# Redesigning a minibinder for a DUF3310 protein

The target is a DUF3310 protein of unknown function from Negativicutes.

Target sequence: MNDVNHPNHYTWRGTECTKAVEIMTSGASGADAMYIGNIVKYLYRYPAKGTPLKDLMKAKQYLDFLITNQEVKAGTKNHGERQ

Starting minibinder: DIIKFLKILLKILKVLLKNSPVDEERQKKLSSLVSQFEPQVEFLEDDAEDGDGEIPKDDALTAIELFMEILREFVPLTPEQEKELKEDLIKFLD

A model of the two together, with the target as the first chain:
């Protein structure tokens, strides 16, 4: 992390977004860790950014990927269902 | 330009998918993984357009990590080859 990458929408909650990502991705591995990190990022910043619905929709897309990966691991994935 | 770099990584994955000689079940898995990388590039491009045009280094690193996770499903790399490739991709961000 460096100072150039610390805009308000990644710092406004009193703890840096990167710290929240670190906490939430602990124990996860592979692509799932990356998707969790993106979900946390967009949920962290949406109240402080001018297009909150866009950020929520991005988080939803990554959650859908995470759900799909979980379905594949459980052997239940036959089509692209969404919730 | 980081976005252009990420688009090249996506094109590489698409070429690998087209030329991968694997069974139907494996092809479906690989196709799904490549399609998951596409929004990574698209959302970062949108983020840059909505902001001051810069991509945070952490976001670029996450995209590179995801690329590497997907790439290892296509290409058998030794741990040394994987480390070297990832380090070279990360150097592009400098």
């Amino acid at each position: 992390m460096n100072d150039v990458n610390h805009p308000n929408h990644y710092t406004w909650r009193g703890t840096e977004c990167t710290k929240a990502v670190e906490i939430m991705t602990s124990g996860a591995s592979g692509a799932d860790a990356m998707y969790i990190g993106n979900i946390v990022k967009y949920l962290y910043r949406y109240p402080a950014k001018g297009t909150p619905l866009k950020d929520l929709m991005k988080a939803k897309q990554y959650l859908d990927f995470l759900i799909t990966n979980q379905e594949v691991k459980a052997g239940t994935k036959n089509h692209g269902e969404r919730q | 330009d980081i976005i252009k770099f990420l688009k090249i990584l996506l094109k590489i994955l698409k070429v690998l998918l087209k030329n991968s000689p694997v069974d139907e079940e494996r092809q479906k898995k690989l196709s799904s993984l490549v399609s998951q990388f596409e929004p990574q590039v698209e959302f970062l491009e949108d983020d840059a357009e909505d902001g001051d045009g810069e991509i945070p280094k952490d976001d670029a690193l996450t995209a590179i990590e995801l690329f590497m996770e997907i790439l290892r499903e296509f290409v058998p790399l030794t741990p040394e080859q994987e480390k070297e490739l990832k380090e070279d991709l990360i150097k592009f961000l400098d």

All structures and binding effects here come from computation rather than measurement.

## 1. E69H

Q: What does E69H do in the binder's third helix?

A: The mutant is predicted to bind more weakly than the starting design, which stays. Binder E69 rests against target G30. With histidine, the binder cannot be placed reliably, leaving the cause unclear.

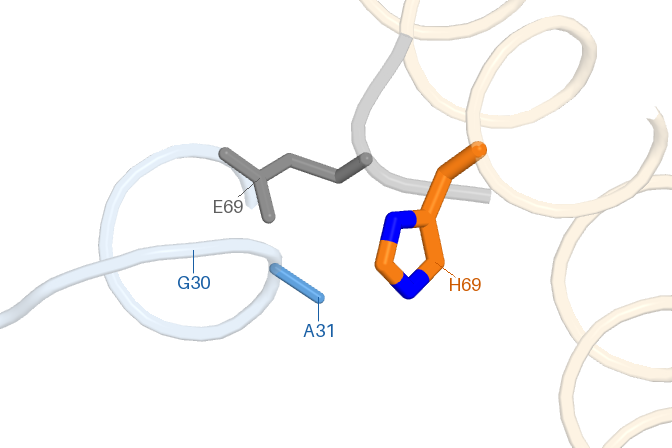
E69H beside target G30 and A31, with the old side chain gray, the new one orange and target residues blue. Throughout, dashed lines are the polar contacts of just the one model drawn; a bond that most other predictions lack is treated as absent in the text.

## 2. K28R/P56D/M68I

Q: How does K28R/P56D/M68I fare?

A: It comes out ahead in the prediction, and all three substitutions carry forward. In a binder loop, P56 only grazes the target, whereas D56 forms salt bridges with target K41 and R45 and a hydrogen bond to Y42. The binder also shifts, bringing its D58 into a salt bridge with target K41. Positions 28 and 68 make no lasting contact, so an acid meeting a basic patch is a plausible explanation, though P56D is not tested alone.

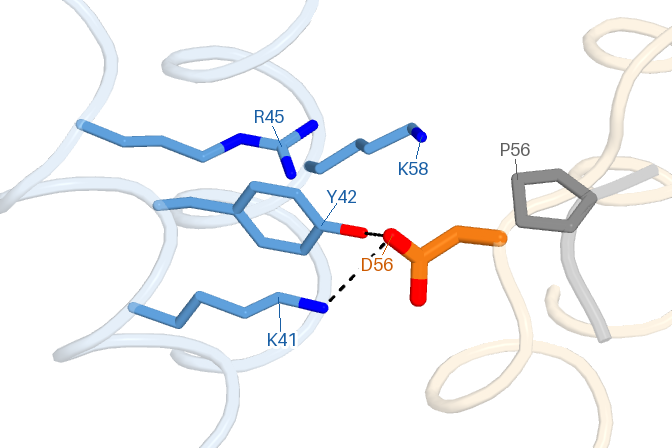
P56D with target K41, Y42, R45 and K58, the old binder overlaid on the new placement.

## 3. I3V/Q27E

Q: Does I3V/Q27E, in the binder's first two helices, make a difference?

A: Predicted binding is about the same, and the substitutions are not kept. Neither position engages the target consistently, before or after.

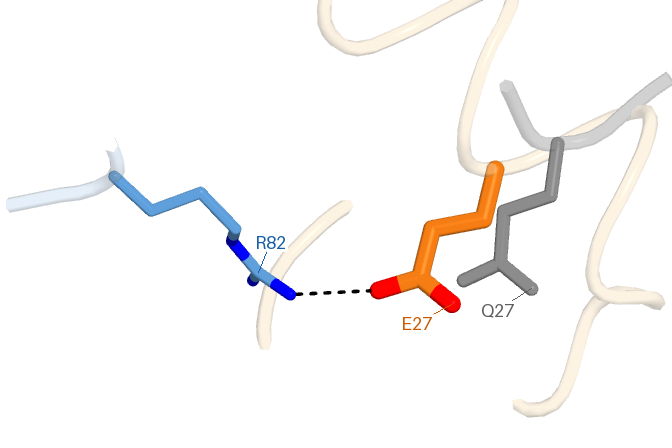
Q27E shown with target R82.

## 4. F43M

Q: What happens with F43M in the binder's second helix?

A: This mutant is predicted to bind more tightly and becomes the best design so far. F43 lies against target K58 and Q61, while M43 also reaches Y62. The backbone of binder P39 gains a hydrogen bond to target Q61. Flexible methionine may follow this surface better than a rigid ring.

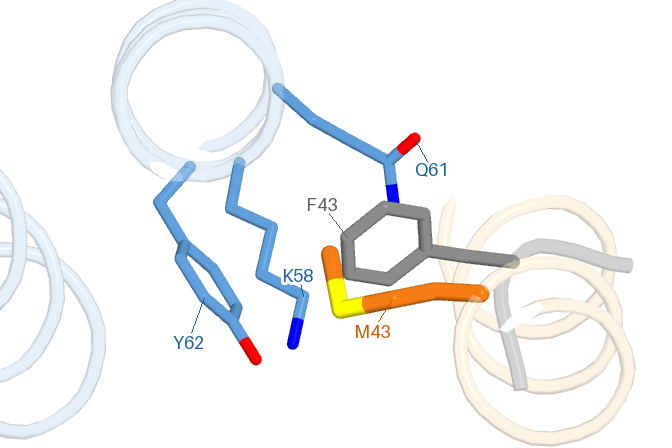
F43M among target K58, Q61 and Y62.

## 5. E73T

Q: What about E73T in the binder's third helix?

A: It comes out roughly level in the prediction, so E73 stays. Neither glutamate nor threonine holds a contact with the target.

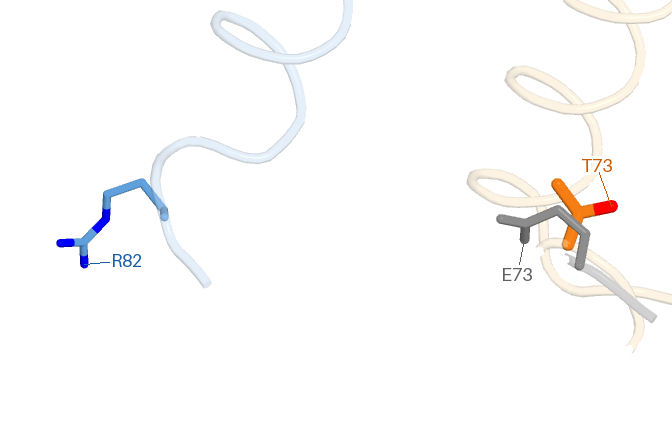
E73T shown with target R82.

## 6. S32W/K83Q

Q: What is the effect of S32W/K83Q?

A: The pair is predicted to bind more tightly, and both substitutions are kept. On the binder's second helix, S32 touches and hydrogen-bonds to target H79. W32 spreads across target N69, V72 and H79, hydrogen-bonding to N69, and binder Q36 gains a hydrogen bond to the backbone of target F65. Binder position 83 has no stable contact either way, so the broad indole ring is the likelier contributor, though its effect is not isolated.

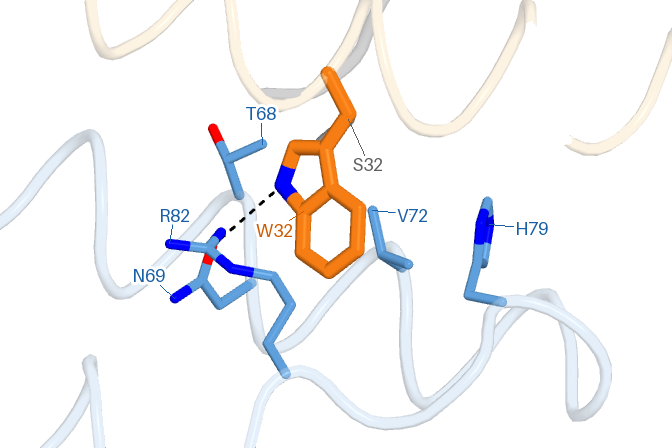
S32W with target T68, N69, V72, H79 and R82.

## 7. S35G/D58Y/E69Y

Q: How does S35G/D58Y/E69Y compare with the best design so far?

A: It comes out far behind in the prediction and is dropped. Binder D58 had a salt bridge with target K41, while S35 and E69 only brushed the target. The mutant has no reliable bound arrangement. Lost charge or a helix loosened by glycine could contribute, but the effects cannot be separated.

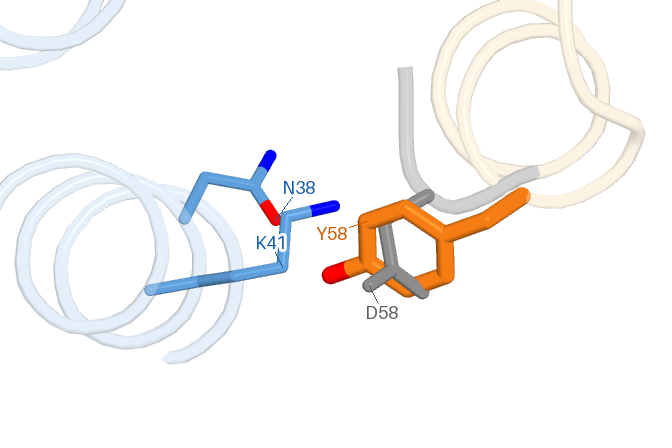
D58Y near target N38 and K41, the mutant overlaid on the earlier design's placement.

## 8. R28Q/S35Y/D59I

Q: Where does R28Q/S35Y/D59I land?

A: It is predicted to bind much more weakly and is set aside. Binder D59 hydrogen-bonds to target Y42 and Y62 and pairs with K58, whereas I59 merely leans on K58. Binder Y35 settles against target F65, and position 28 stays marginal. Binder W32 also loses its hold on target V72 and its hydrogen bond to N69. Losing the aspartate's polar network is one likely cost.

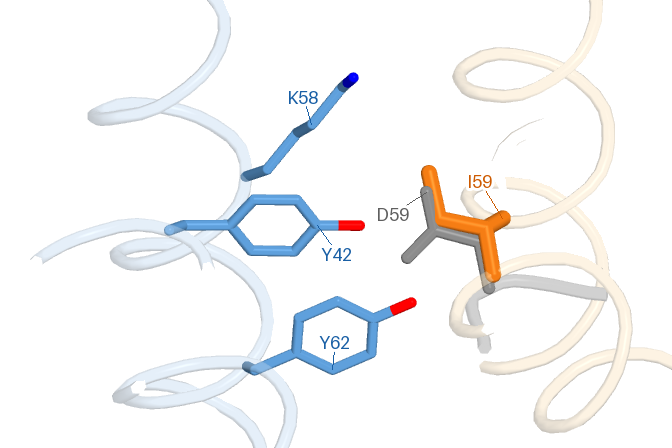
D59I beside target Y42, K58 and Y62.

## 9. P39G

Q: What does P39G do in the binder's second helix?

A: The mutant comes out behind in the prediction, so proline stays. Glycine keeps the backbone hydrogen bond to target Q61 but loses the packing against F65, and binder W32 and Q36 lose hydrogen bonds. Proline often disrupts helices, yet here its ring seems to supply useful nonpolar surface.

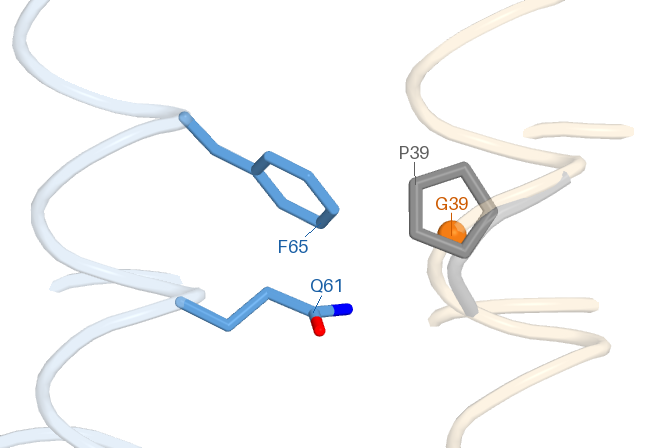
P39G with target Q61 and F65.

## 10. K29E/W32A/Q40I

Q: How does the binder respond to K29E/W32A/Q40I?

A: It is predicted to bind more weakly, and none of these substitutions is kept. Binder A32 only skims target T68 and V72, giving up tryptophan's broad contact, though binder E29 now lies against V72. Binder I40 adds contact with target F65 but cannot hydrogen-bond to Y62. Either loss could matter.

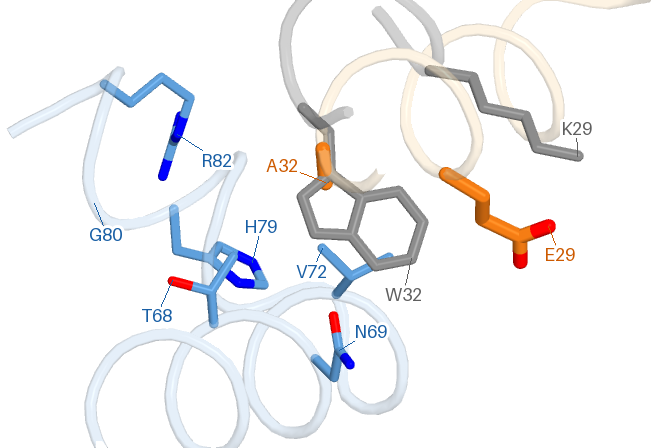
W32A and K29E with target residues including T68, N69, V72 and H79.

## 11. Q40I

Q: What does Q40I do alone?

A: It also falls behind the best design so far in the prediction. Isoleucine again touches target Y62 and F65 without glutamine's hydrogen bond to Y62, and nearby binder Q36 and P39 lose hydrogen bonds too. Extra nonpolar contact apparently does not make up for the disturbed network, and Q40 stays.

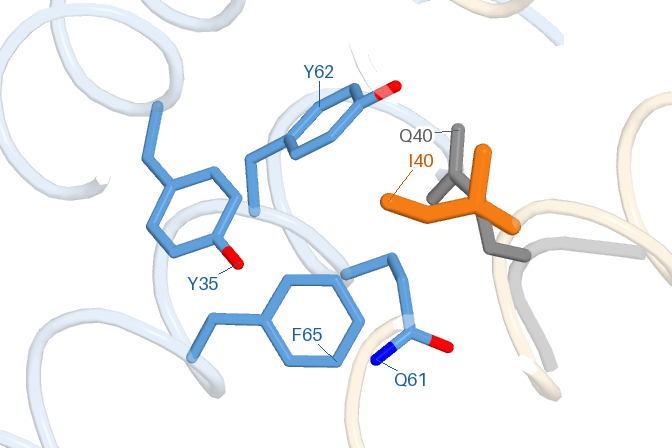
Q40I among target Y35, Q61, Y62 and F65.

## 12. R26K/E69L

Q: Does R26K/E69L change anything?

A: The mutant is predicted to bind more weakly and is dropped. Binder position 26 has no persistent contact, and L69 loses only glutamate's glancing touch on target A31. Elsewhere, binder T62 slips off target M34 and Y62. The contacts at the substituted positions do not readily explain this result.

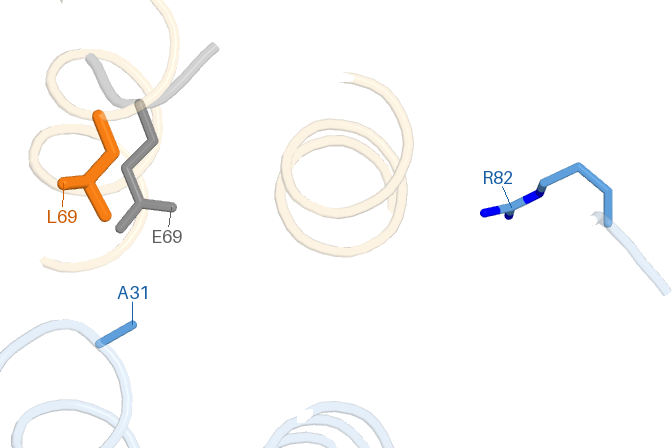
E69L shown with target A31 and R82.

## 13. K29E/W32A/I55P

Q: What comes of K29E/W32A/I55P?

A: It finishes far behind in the prediction and is discarded. Binder A32 again gives up tryptophan's contacts, and E29 only grazes target V72. The binder shifts, costing its Q36 and P39 hydrogen bonds. Position 55 has no regular target contact, but proline might reshape the loop carrying binder D56.

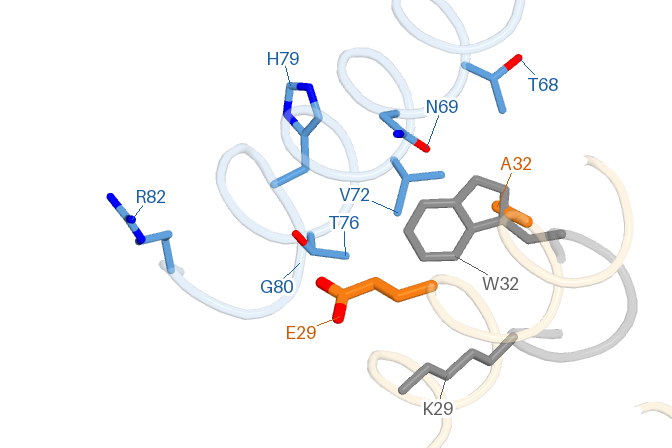
W32A and K29E with target residues including N69, V72, T76 and H79.

## 14. E25R/Q36N/D56A

Q: How does E25R/Q36N/D56A perform?

A: It is predicted to bind much more weakly, with no dependable placement, and is not kept. Binder E25 was peripheral, but Q36 engaged target Y35, F65 and N69, and binder D56 paired with target K41 and R45. Shortening the amide and removing the acid are both plausible causes.

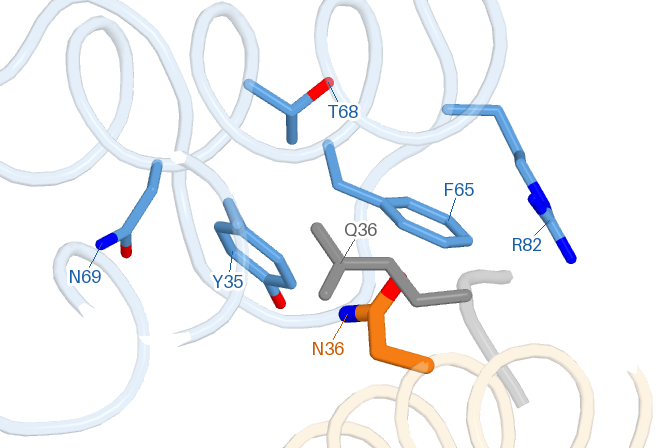
Q36N with target Y35, F65, T68, N69 and R82.

## 15. Q40Y

Q: What happens when Q40Y puts a ring in the binder's second helix?

A: The mutant comes out far behind in the prediction, so Q40 remains. Tyrosine keeps the hydrogen bond to target Y62 and adds packing with F65. However, binder Q36 loses target Y35, and binder W32 loses its hydrogen bond to target N69. Together with Q40I, this suggests the site needs a slender polar side chain that leaves its neighbors undisturbed.

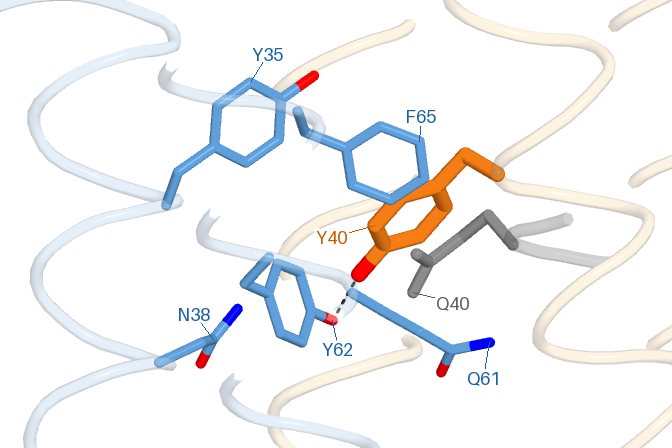
Q40Y among target Y35, N38, Q61, Y62 and F65.

## 16. T62W

Q: What does T62W do in the binder's third helix?

A: It is predicted to bind much more weakly, and threonine stays. Binder T62 nestles among target M34, Y35 and Y62 and hydrogen-bonds to N38. The mutant yields no trustworthy complex, probably because tryptophan is too large for this space.

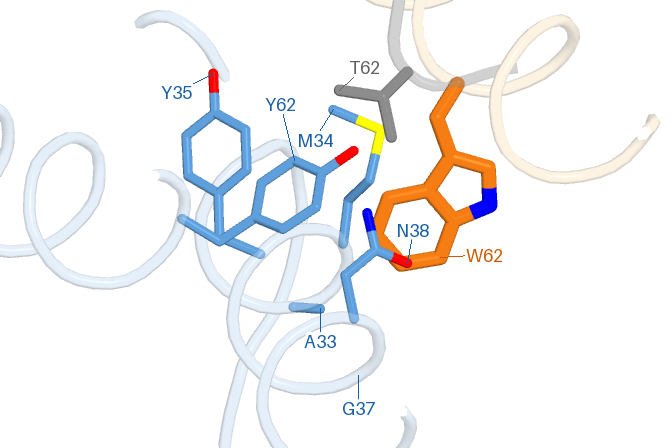
T62W near target M34, Y35, N38 and Y62, the mutant overlaid on the earlier design's placement.

## 17. E25D/M43S/E54F

Q: What is the result of E25D/M43S/E54F?

A: The prediction puts it far behind, with no convincing bound position, and it is dropped. Binder E25 and E54 had little or no contact, whereas M43 lay across target K58, Q61 and Y62. Serine may be too small to cover that surface, although the other substitutions could contribute.

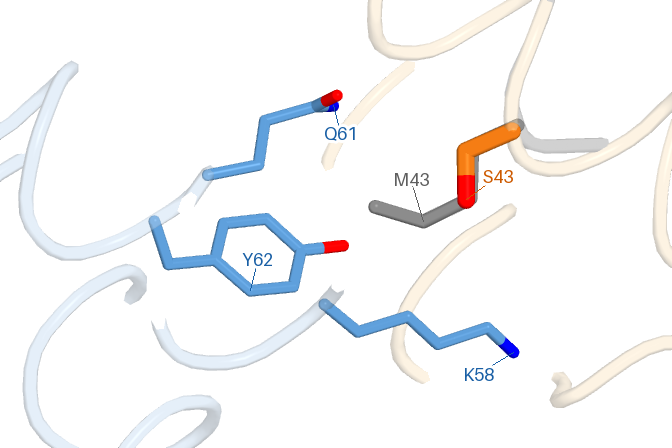
M43S with target K58, Q61 and Y62, the mutant overlaid on the earlier design's placement.

## What this target wants from a binder

The best design overall is mutant 6, carrying K28R/S32W/F43M/P56D/M68I/K83Q. It is predicted to bind much more tightly than the start, with a confidently modelled interface.

Final sequence: DIIKFLKILLKILKVLLKNSPVDEERQRKLSWLVSQFEPQVEMLEDDAEDGDGEIDKDDALTAIELFIEILREFVPLTPEQEQELKEDLIKFLD

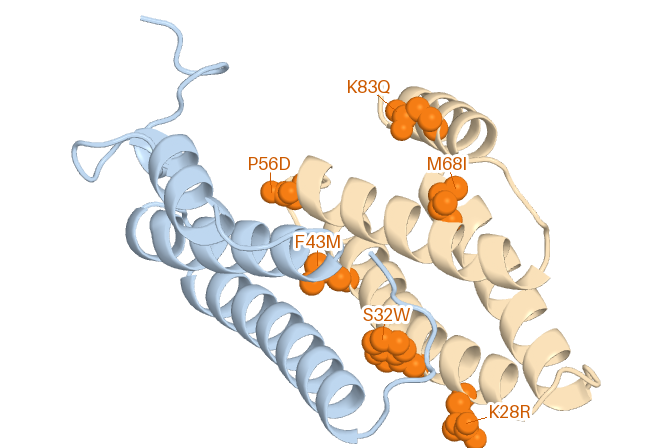
The final complex, with the target pale blue, the binder pale orange and side chains that differ from the start as orange spheres.

Along the binder's second helix, the predictions favor nonpolar surface interleaved with hydrogen-bonding amides. A broad aromatic at 32 covers target N69, V72 and H79, proline at 39 meets target F65, and flexible methionine at 43 spans target K58, Q61 and Y62. Glutamines at 36 and 40 reach target Y35, N69 and Y62.

They also favor acids facing the target's basic K41, R45, K54 and K58, supplied by binder D47, D50, D56, D58 and D59. On the third helix, a small polar residue at 62 fits beside target N38, and binder E65 rests on target M34.

The predictions argue against bulky rings at binder 40 or 62, isoleucine at 40 and glycine at 39. Shrinking 32, 36 or 43 and removing the acids at 56, 58 or 59 also look unfavorable, though that evidence comes from combined substitutions. Binder E69 is worth keeping too: every mutant replacing it comes out behind in the prediction, for reasons its light contact does not reveal.